# Designing a minibinder against a Spirochaetales thioredoxin family protein

Target, a thioredoxin family protein from a Spirochaetales bacterium: MSNRISQDRLAKALHDALTWSEFVDRMQVNKDRIEENFRAHQLTASDRAVLSRLPCRLTVLALVHDWCGDVAANLPILARFEEAGYIKLAILEKNPHNTDLGLLYPHRSGEVHIPIYIAYDDQLQEQGHFIERSARLDALMASWTEEFWQKNSQLTRAAEFSQLEESTKTQLLLWLNNRRNEVRDQERSDMAAWLSEGSFKK

Starting minibinder, 75 residues: MSLEELRQYYLQLLKEQKMEVLIFAKNEAQKNELRGEYLKVKSQAENAKSGKELEDIYNGFRKFSGKWLRKIAKE

The predicted pose of the binder on its target:
Amino acid sequence: MSNRISQDRLAKALHDALTWSEFVDRMQVNKDRIEENFRAHQLTASDRAVLSRLPCRLTVLALVHDWCGDVAANLPILARFEEAGYIKLAILEKNPHNTDLGLLYPHRSGEVHIPIYIAYDDQLQEQGHFIERSARLDALMASWTEEFWQKNSQLTRAAEFSQLEESTKTQLLLWLNNRRNEVRDQERSDMAAWLSEGSFKK
Amino acid sequence: MSLEELRQYYLQLLKEQKMEVLIFAKNEAQKNELRGEYLKVKSQAENAKSGKELEDIYNGFRKFSGKWLRKIAKE
């Protein structure tokens, strides 16, 4: 298996990367939310059992931005995995200098969606990647969105999120965040499974 | 990237920053404060002469957004 990112480019990316604390210190949006999610995520014995199957400490390169709600929700999970010694987390903020990296990992829609997490073994050979959300969480978010509209029939629904009134966007995002918080344990378990099973499946 | 490709990229980042932050406003006056700054930095980015200038404009708007968020959280 060959790396999508060349070894020279990867070395530059890792050199430029922020630590978890450096990224959080720089955040302007979602800072309280990411810190709350970090505090709320605690590794269980089941999480540790799954992660202990890793044959080495992985390096996870992350392409992120602070305004992204998915980053606020799932990057703290990886930060707990790093704290426990299972991975080394290397964080790049989305900007023109790393556009090339995002283009190598398009979402199934064909567009670049963040977060992008790329796992490497101790010889920096690519093991797998993760884009945005798990399929389970995508399905849950679609279901929760439909439930929101059923419970809020007085609000004007639109075909695209960007077309919604700003107050409706706020209510929908708060609803989705609260529902996502109810499944933190499952989201963390899915991320642990991705690292241990998806990264090393042959 | 050419300067024009960089300009379009940073204009999109500015728009995304505004969109993601604006939802926290509690009233129209707060929205107008953020929109006003956005229109100013958008114009600056449209006239910027270098990628460094574009980056500085964008980082300035990120910092403005964070300060604005902390301010409105207390109102």

The site is built largely from target loops. Binder helix 1 lies along target K94 to T99 and W67, while helix 3 faces target R26, V29, H65, D66 and E93. The end of helix 1 and the start of helix 2 meet a target helix carrying E166 and L173.

All structures and binding outcomes here are computational predictions, and none comes from an assay. Each round makes substitutions in the parent sequence, meaning the best design so far.

## Helix 3 and the acidic pair

Round 1. Binder R62, in helix 3, forms salt bridges with target D66 and E93, close to the positive charge of target R26. What does R62K do?

Result: The variant ranks lower, and the parent sequence stays. No reliable binding arrangement emerges. Lysine keeps the charge, but may span two carboxylates less well than arginine's broad guanidinium group.

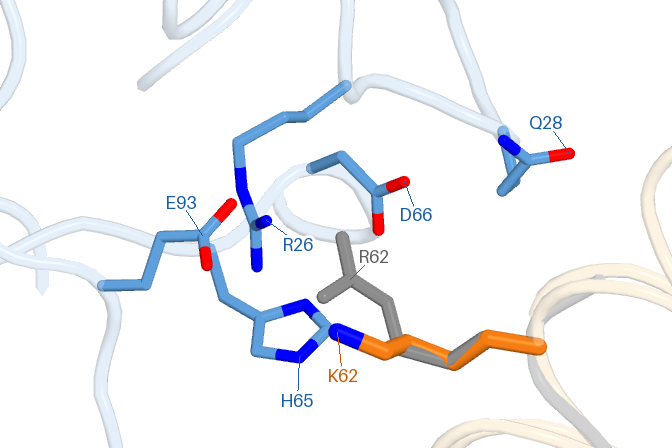
R62K on the parent's pose, with the old side chain gray, the new one orange, and target R26, D66 and E93 blue. Only one of the repeated predictions is pictured each time, with dashes for its possible hydrogen bonds; the description keeps to bonds found in a majority of the models.

Round 2. Binder Y58, a turn away from the salt bridges of R62, hydrogen bonds to target H65. How do Y58T and R62Y fare together?

Result: By the model, this design is less likely to bind, and it is dropped. Its placement is uncertain. Threonine is probably too short to reach H65 and tyrosine has no positive charge, so either could be responsible.

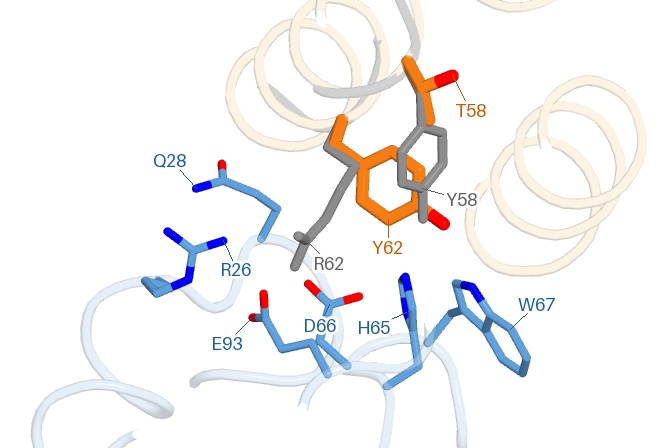
Y58T and R62Y on the parent's pose, near target H65, D66 and E93.

## Along the three helices

Round 3. Binder Y9, in helix 1, rests against target N95, P96 and T99, while Q30 in helix 2 has no regular partner. What follows from Y9W with Q30H?

Result: The pair ranks far higher and enters the parent sequence. W9 touches P96 and T99, binder L13 gains contact with P96, and H30 stays free of the target. Better nonpolar cover of the proline is plausible, though neither substitution is tested alone.

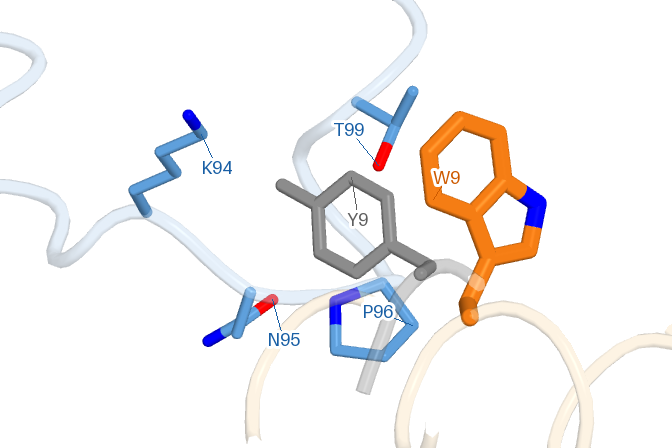
Y9W beside target K94, N95, P96 and T99.

Round 4. In this new parent sequence, binder R62 still bridges target D66 and E93. How does R62K do here?

Result: It ranks far lower and is discarded. Again the binder cannot be placed reliably, suggesting that charge alone does not replace arginine's reach and hydrogen bonding.

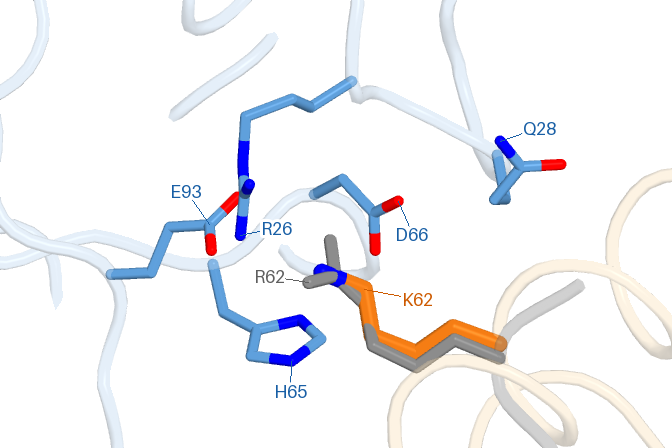
R62K near target R26, H65, D66 and E93.

Round 5. Binder I72, late in helix 3, makes no lasting contact with the target. What is the effect of I72V?

Result: The ranking is essentially unchanged, and the parent sequence keeps I72. Valine finds no partner either, so the missing methyl group probably matters little.

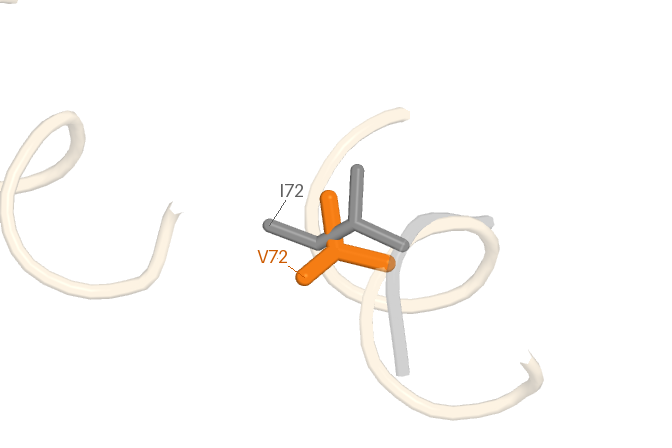
I72V, with no target residue near enough to be drawn.

Round 6. Binder I23, toward the end of helix 1, leans on target L173. What happens with I23W?

Result: The model makes this variant less likely to bind, so I23 stays. W23 touches target E166, K169 and L173, with a backbone hydrogen bond to T170. The added contacts do not explain the decline; perhaps compact isoleucine fits more easily.

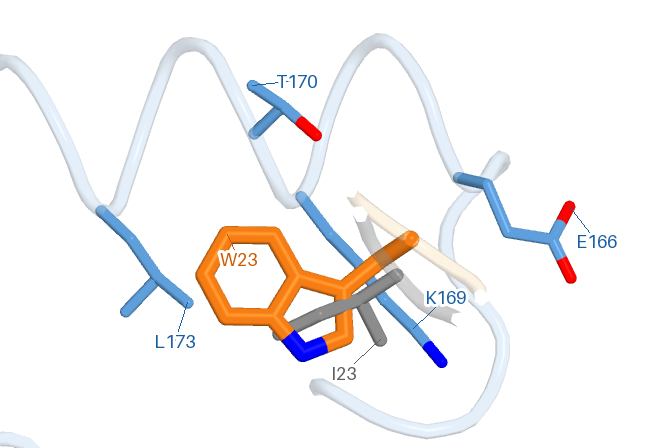
I23W beside target E166, K169, T170 and L173.

Round 7. Binder R62 pairs with target D66 and E93 but also sits near positive R26. How does the charge reversal R62D fare?

Result: It ranks far lower and is set aside. The prediction settles on no dependable arrangement. A short acidic side chain would lose both salt bridges and face two like charges, probably outweighing any relief near R26.

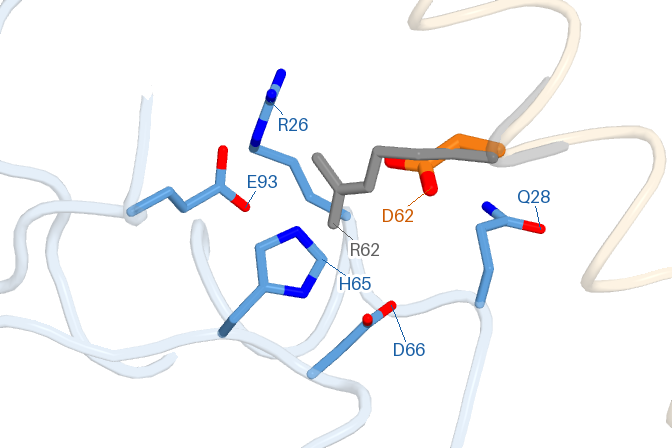
R62D on the parent's pose, among target R26, D66 and E93.

## Helix 1 and the surfaces around target W67 and L173

Round 8. Binder E20, in helix 1, lies against target W67. What does E20V do?

Result: This design is far less likely to bind, by the model, and E20 is retained. V20 still touches W67, but binder E16 loses its contact with that ring. Valine is short, branched and less suited to helices, so it may disturb how this stretch meets the tryptophan.

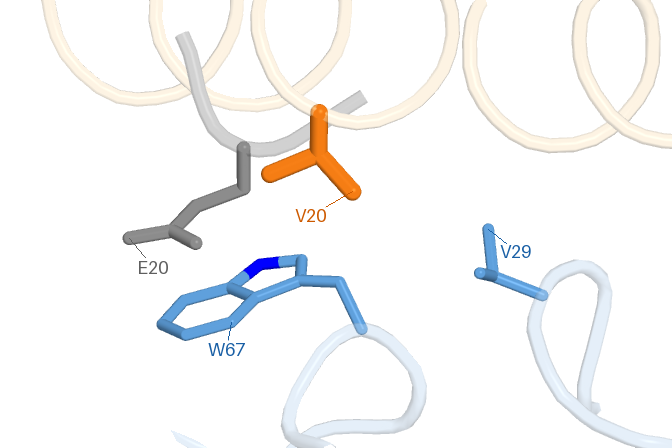
E20V with target V29 and W67.

Round 9. Binder I23 contacts target L173, and K63 in helix 3 only grazes target Q28. What comes of I23M with K63R?

Result: The combination ranks lower and is not kept. M23 reaches target F161 and L173 and makes a backbone hydrogen bond to T170, while R63 remains marginal at Q28. As in round 6, wider contact at position 23 comes without improvement, though K63R may share the cost.

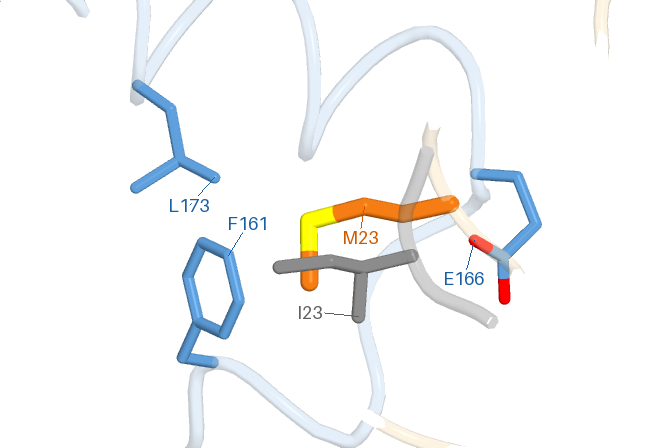
I23M near target F161, E166 and L173.

Round 10. Binder E16, in helix 1, touches target W67 and forms a salt bridge with K94, while binder L69 in helix 3 meets target V29. How do E16I and L69V fare?

Result: Together they rank far lower, leaving the parent sequence as it is. The binder's position becomes uncertain. Isoleucine cannot pair with K94, which is a likely cause, but this round does not separate the substitutions.

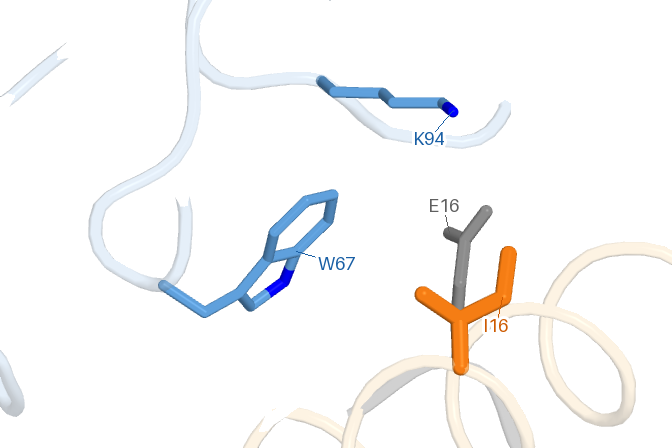
E16I beside target W67 and K94.

## The target's P96 loop

Round 11. Binder L6, early in helix 1, sits against target P96. What does L6M change?

Result: By the model, binding is about as likely as before, and L6 stays. M6 only brushes target H97, so this edge of the interface seems to accept either nonpolar side chain.

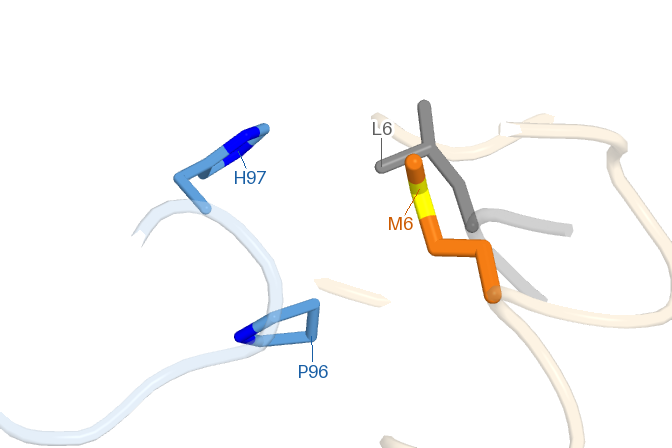
L6M near target P96 and H97.

Round 12. Binder W9 covers target P96 and T99, and binder L13, a turn along, touches N95 and P96. What happens with W9L and L13M?

Result: The design is far more likely to bind, by the model, and becomes the parent sequence. L9 keeps P96, M13 extends across K94, N95 and P96, and binder L6 gains target H97. A smaller residue beside a flexible methionine may let the helix settle against the loop, but the credit belongs to the pair.

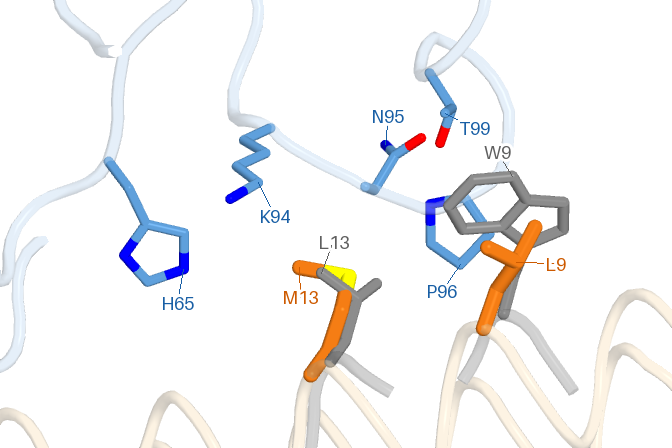
W9L and L13M with target H65, K94, N95, P96 and T99.

Round 13. Binder L9 now touches only target P96. How does L9Y, which restores the starting residue, compare?

Result: It ranks lower, so leucine remains. Y9 contacts K94, N95, P96 and T99 and hydrogen bonds to the N95 backbone, but the binder shifts. Its M1 reaches P96, L6 leaves H97, and M13 trades N95 and P96 for target H65 and W67. With M13 present, the ring seems to gain contacts at its neighbours' expense.

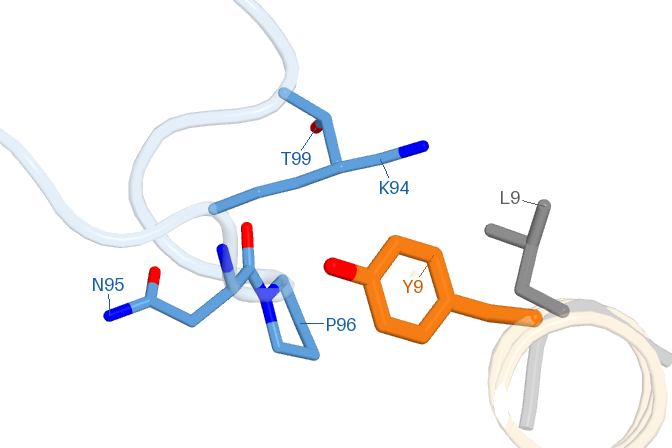
L9Y, with the old binder laid onto the new pose, beside target K94, N95, P96 and T99.

## Helix 3 and the loops on either side

Round 14. Binder L69 rests on target V29. What does L69V do by itself?

Result: The variant ranks higher and is carried forward. V69 hardly reaches V29, but binder F24 now meets that residue, and binder R70 hydrogen bonds to the backbone of target Q28. Binder L6 loses H97. The shorter side chain may make room for the new contacts, and the outcome points to E16I as the likelier problem in round 10, although the parent sequence differs.

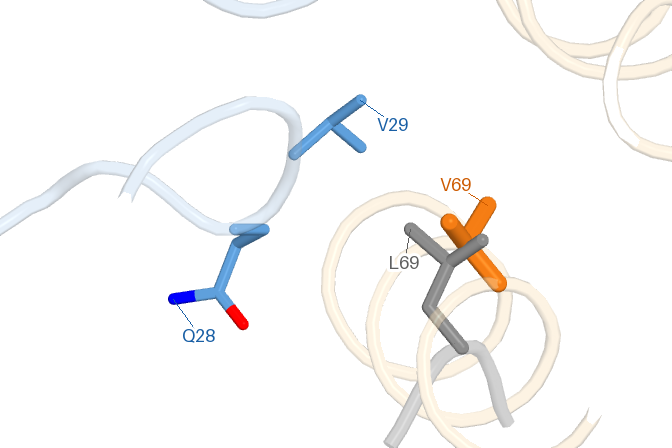
L69V beside target Q28 and V29.

Round 15. Binder L9 touches target P96, while binder R62 lies against target Q28 and H65 and bridges D66 and E93. What follows from L9W with R62G?

Result: This design ranks far lower and is dropped. G62 only skims Q28 and V29, while W9 contacts K94 to P96 and hydrogen bonds to T99. The binder shifts, its M13 leaves N95 and P96 for W67, and its E16 loses the K94 salt bridge. Removing arginine probably costs much, though the large ring may contribute.

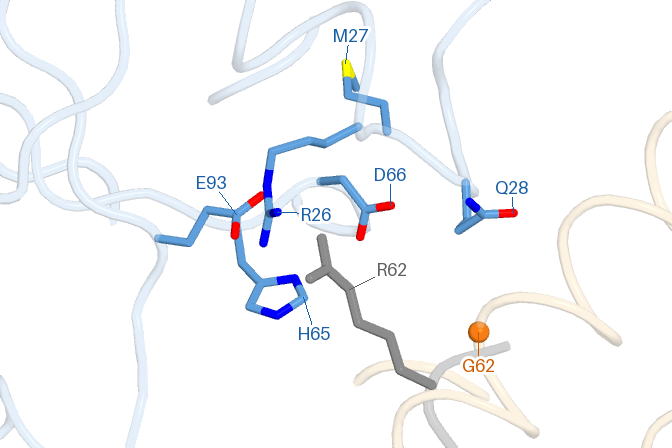
R62G among target R26, Q28, H65, D66 and E93.

Round 16. Binder L6 contacts target P96, and binder V69 lightly touches target V29. How do L6K and V69L fare?

Result: The model finds binding far less likely, and neither is kept. K6 has no stable partner. L69 regains V29, while the contacts of binder F24 and R70 disappear. Undoing round 14 and removing nonpolar cover from P96 probably both count.

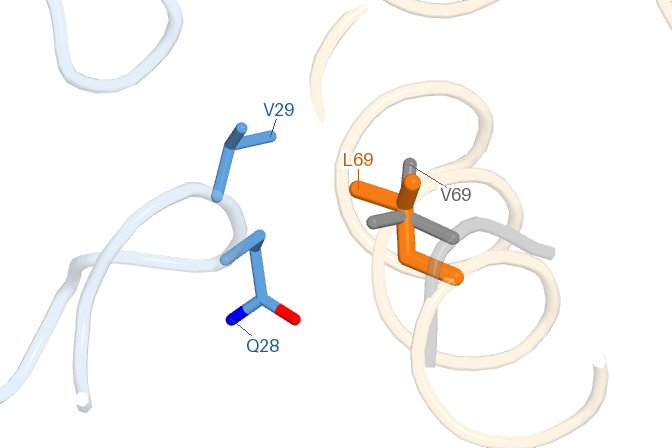
V69L beside target Q28 and V29.

Round 17. Binder Y58 hydrogen bonds to target H65, and binder R62 engages target Q28, H65, D66 and E93. What is the effect of Y58F with R62K?

Result: The pair ranks far lower, and the parent sequence stands. F58, lacking the hydroxyl, loses H65. K62 keeps H65 and the E93 salt bridge but gives up D66 and Q28. Both substitutions look conservative, yet each removes a polar link that may matter.

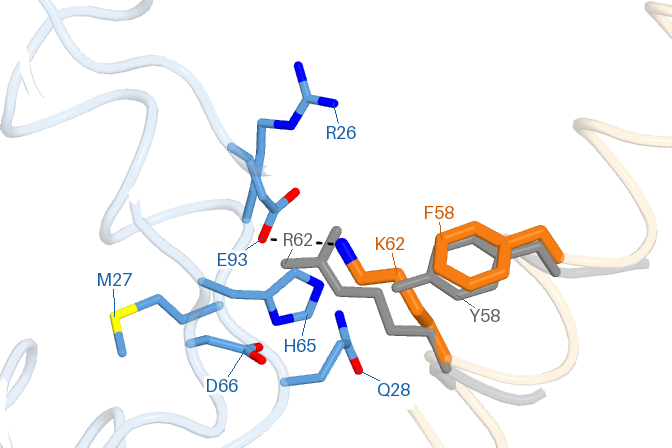
Y58F and R62K near target Q28, H65, D66 and E93.

## The whole interface

The best design comes from round 14. It carries Y9L, L13M, Q30H and L69V relative to the start, ranks far higher, and has a confidently predicted interface.

Final sequence: MSLEELRQLYLQMLKEQKMEVLIFAKNEAHKNELRGEYLKVKSQAENAKSGKELEDIYNGFRKFSGKWVRKIAKE

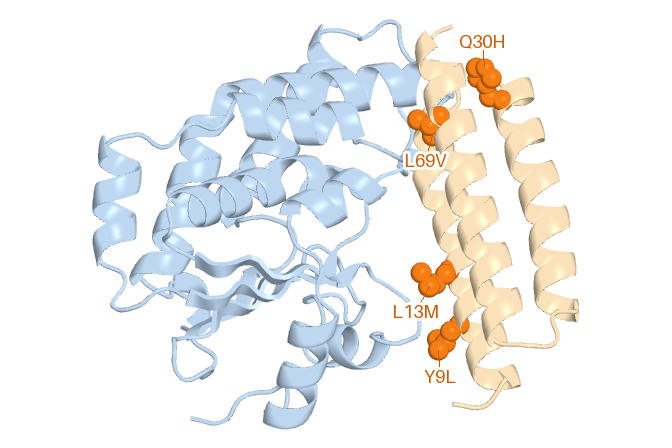
The final complex, with the target pale blue, the binder pale orange, and side chains that differ from the start as orange spheres.

The predictions favor arginine at binder position 62, bridging target D66 and E93; every design that replaces it ranks lower. They also favor E20 against target W67. Binder Y58 at target H65 and binder E16 at target K94 look worth keeping, though each is changed only alongside another substitution. Binder K31 retains its salt bridge to target E166, but its importance is untested.

Around target P96, the preferred surface is largely nonpolar, made of binder L6, L9, Y10 and M13. Elsewhere, the predictions favor compact side chains: I23 against target L173, and V69, which appears to let binder F24 and R70 reach target V29 and Q28.

They argue against lysine or an acid at position 62, valine at 20, tryptophan at 23, and an aromatic ring at 9 once M13 is present. Extra contacts from one large side chain are a poor guide here, and each substitution is best judged together with what its neighbours gain or lose.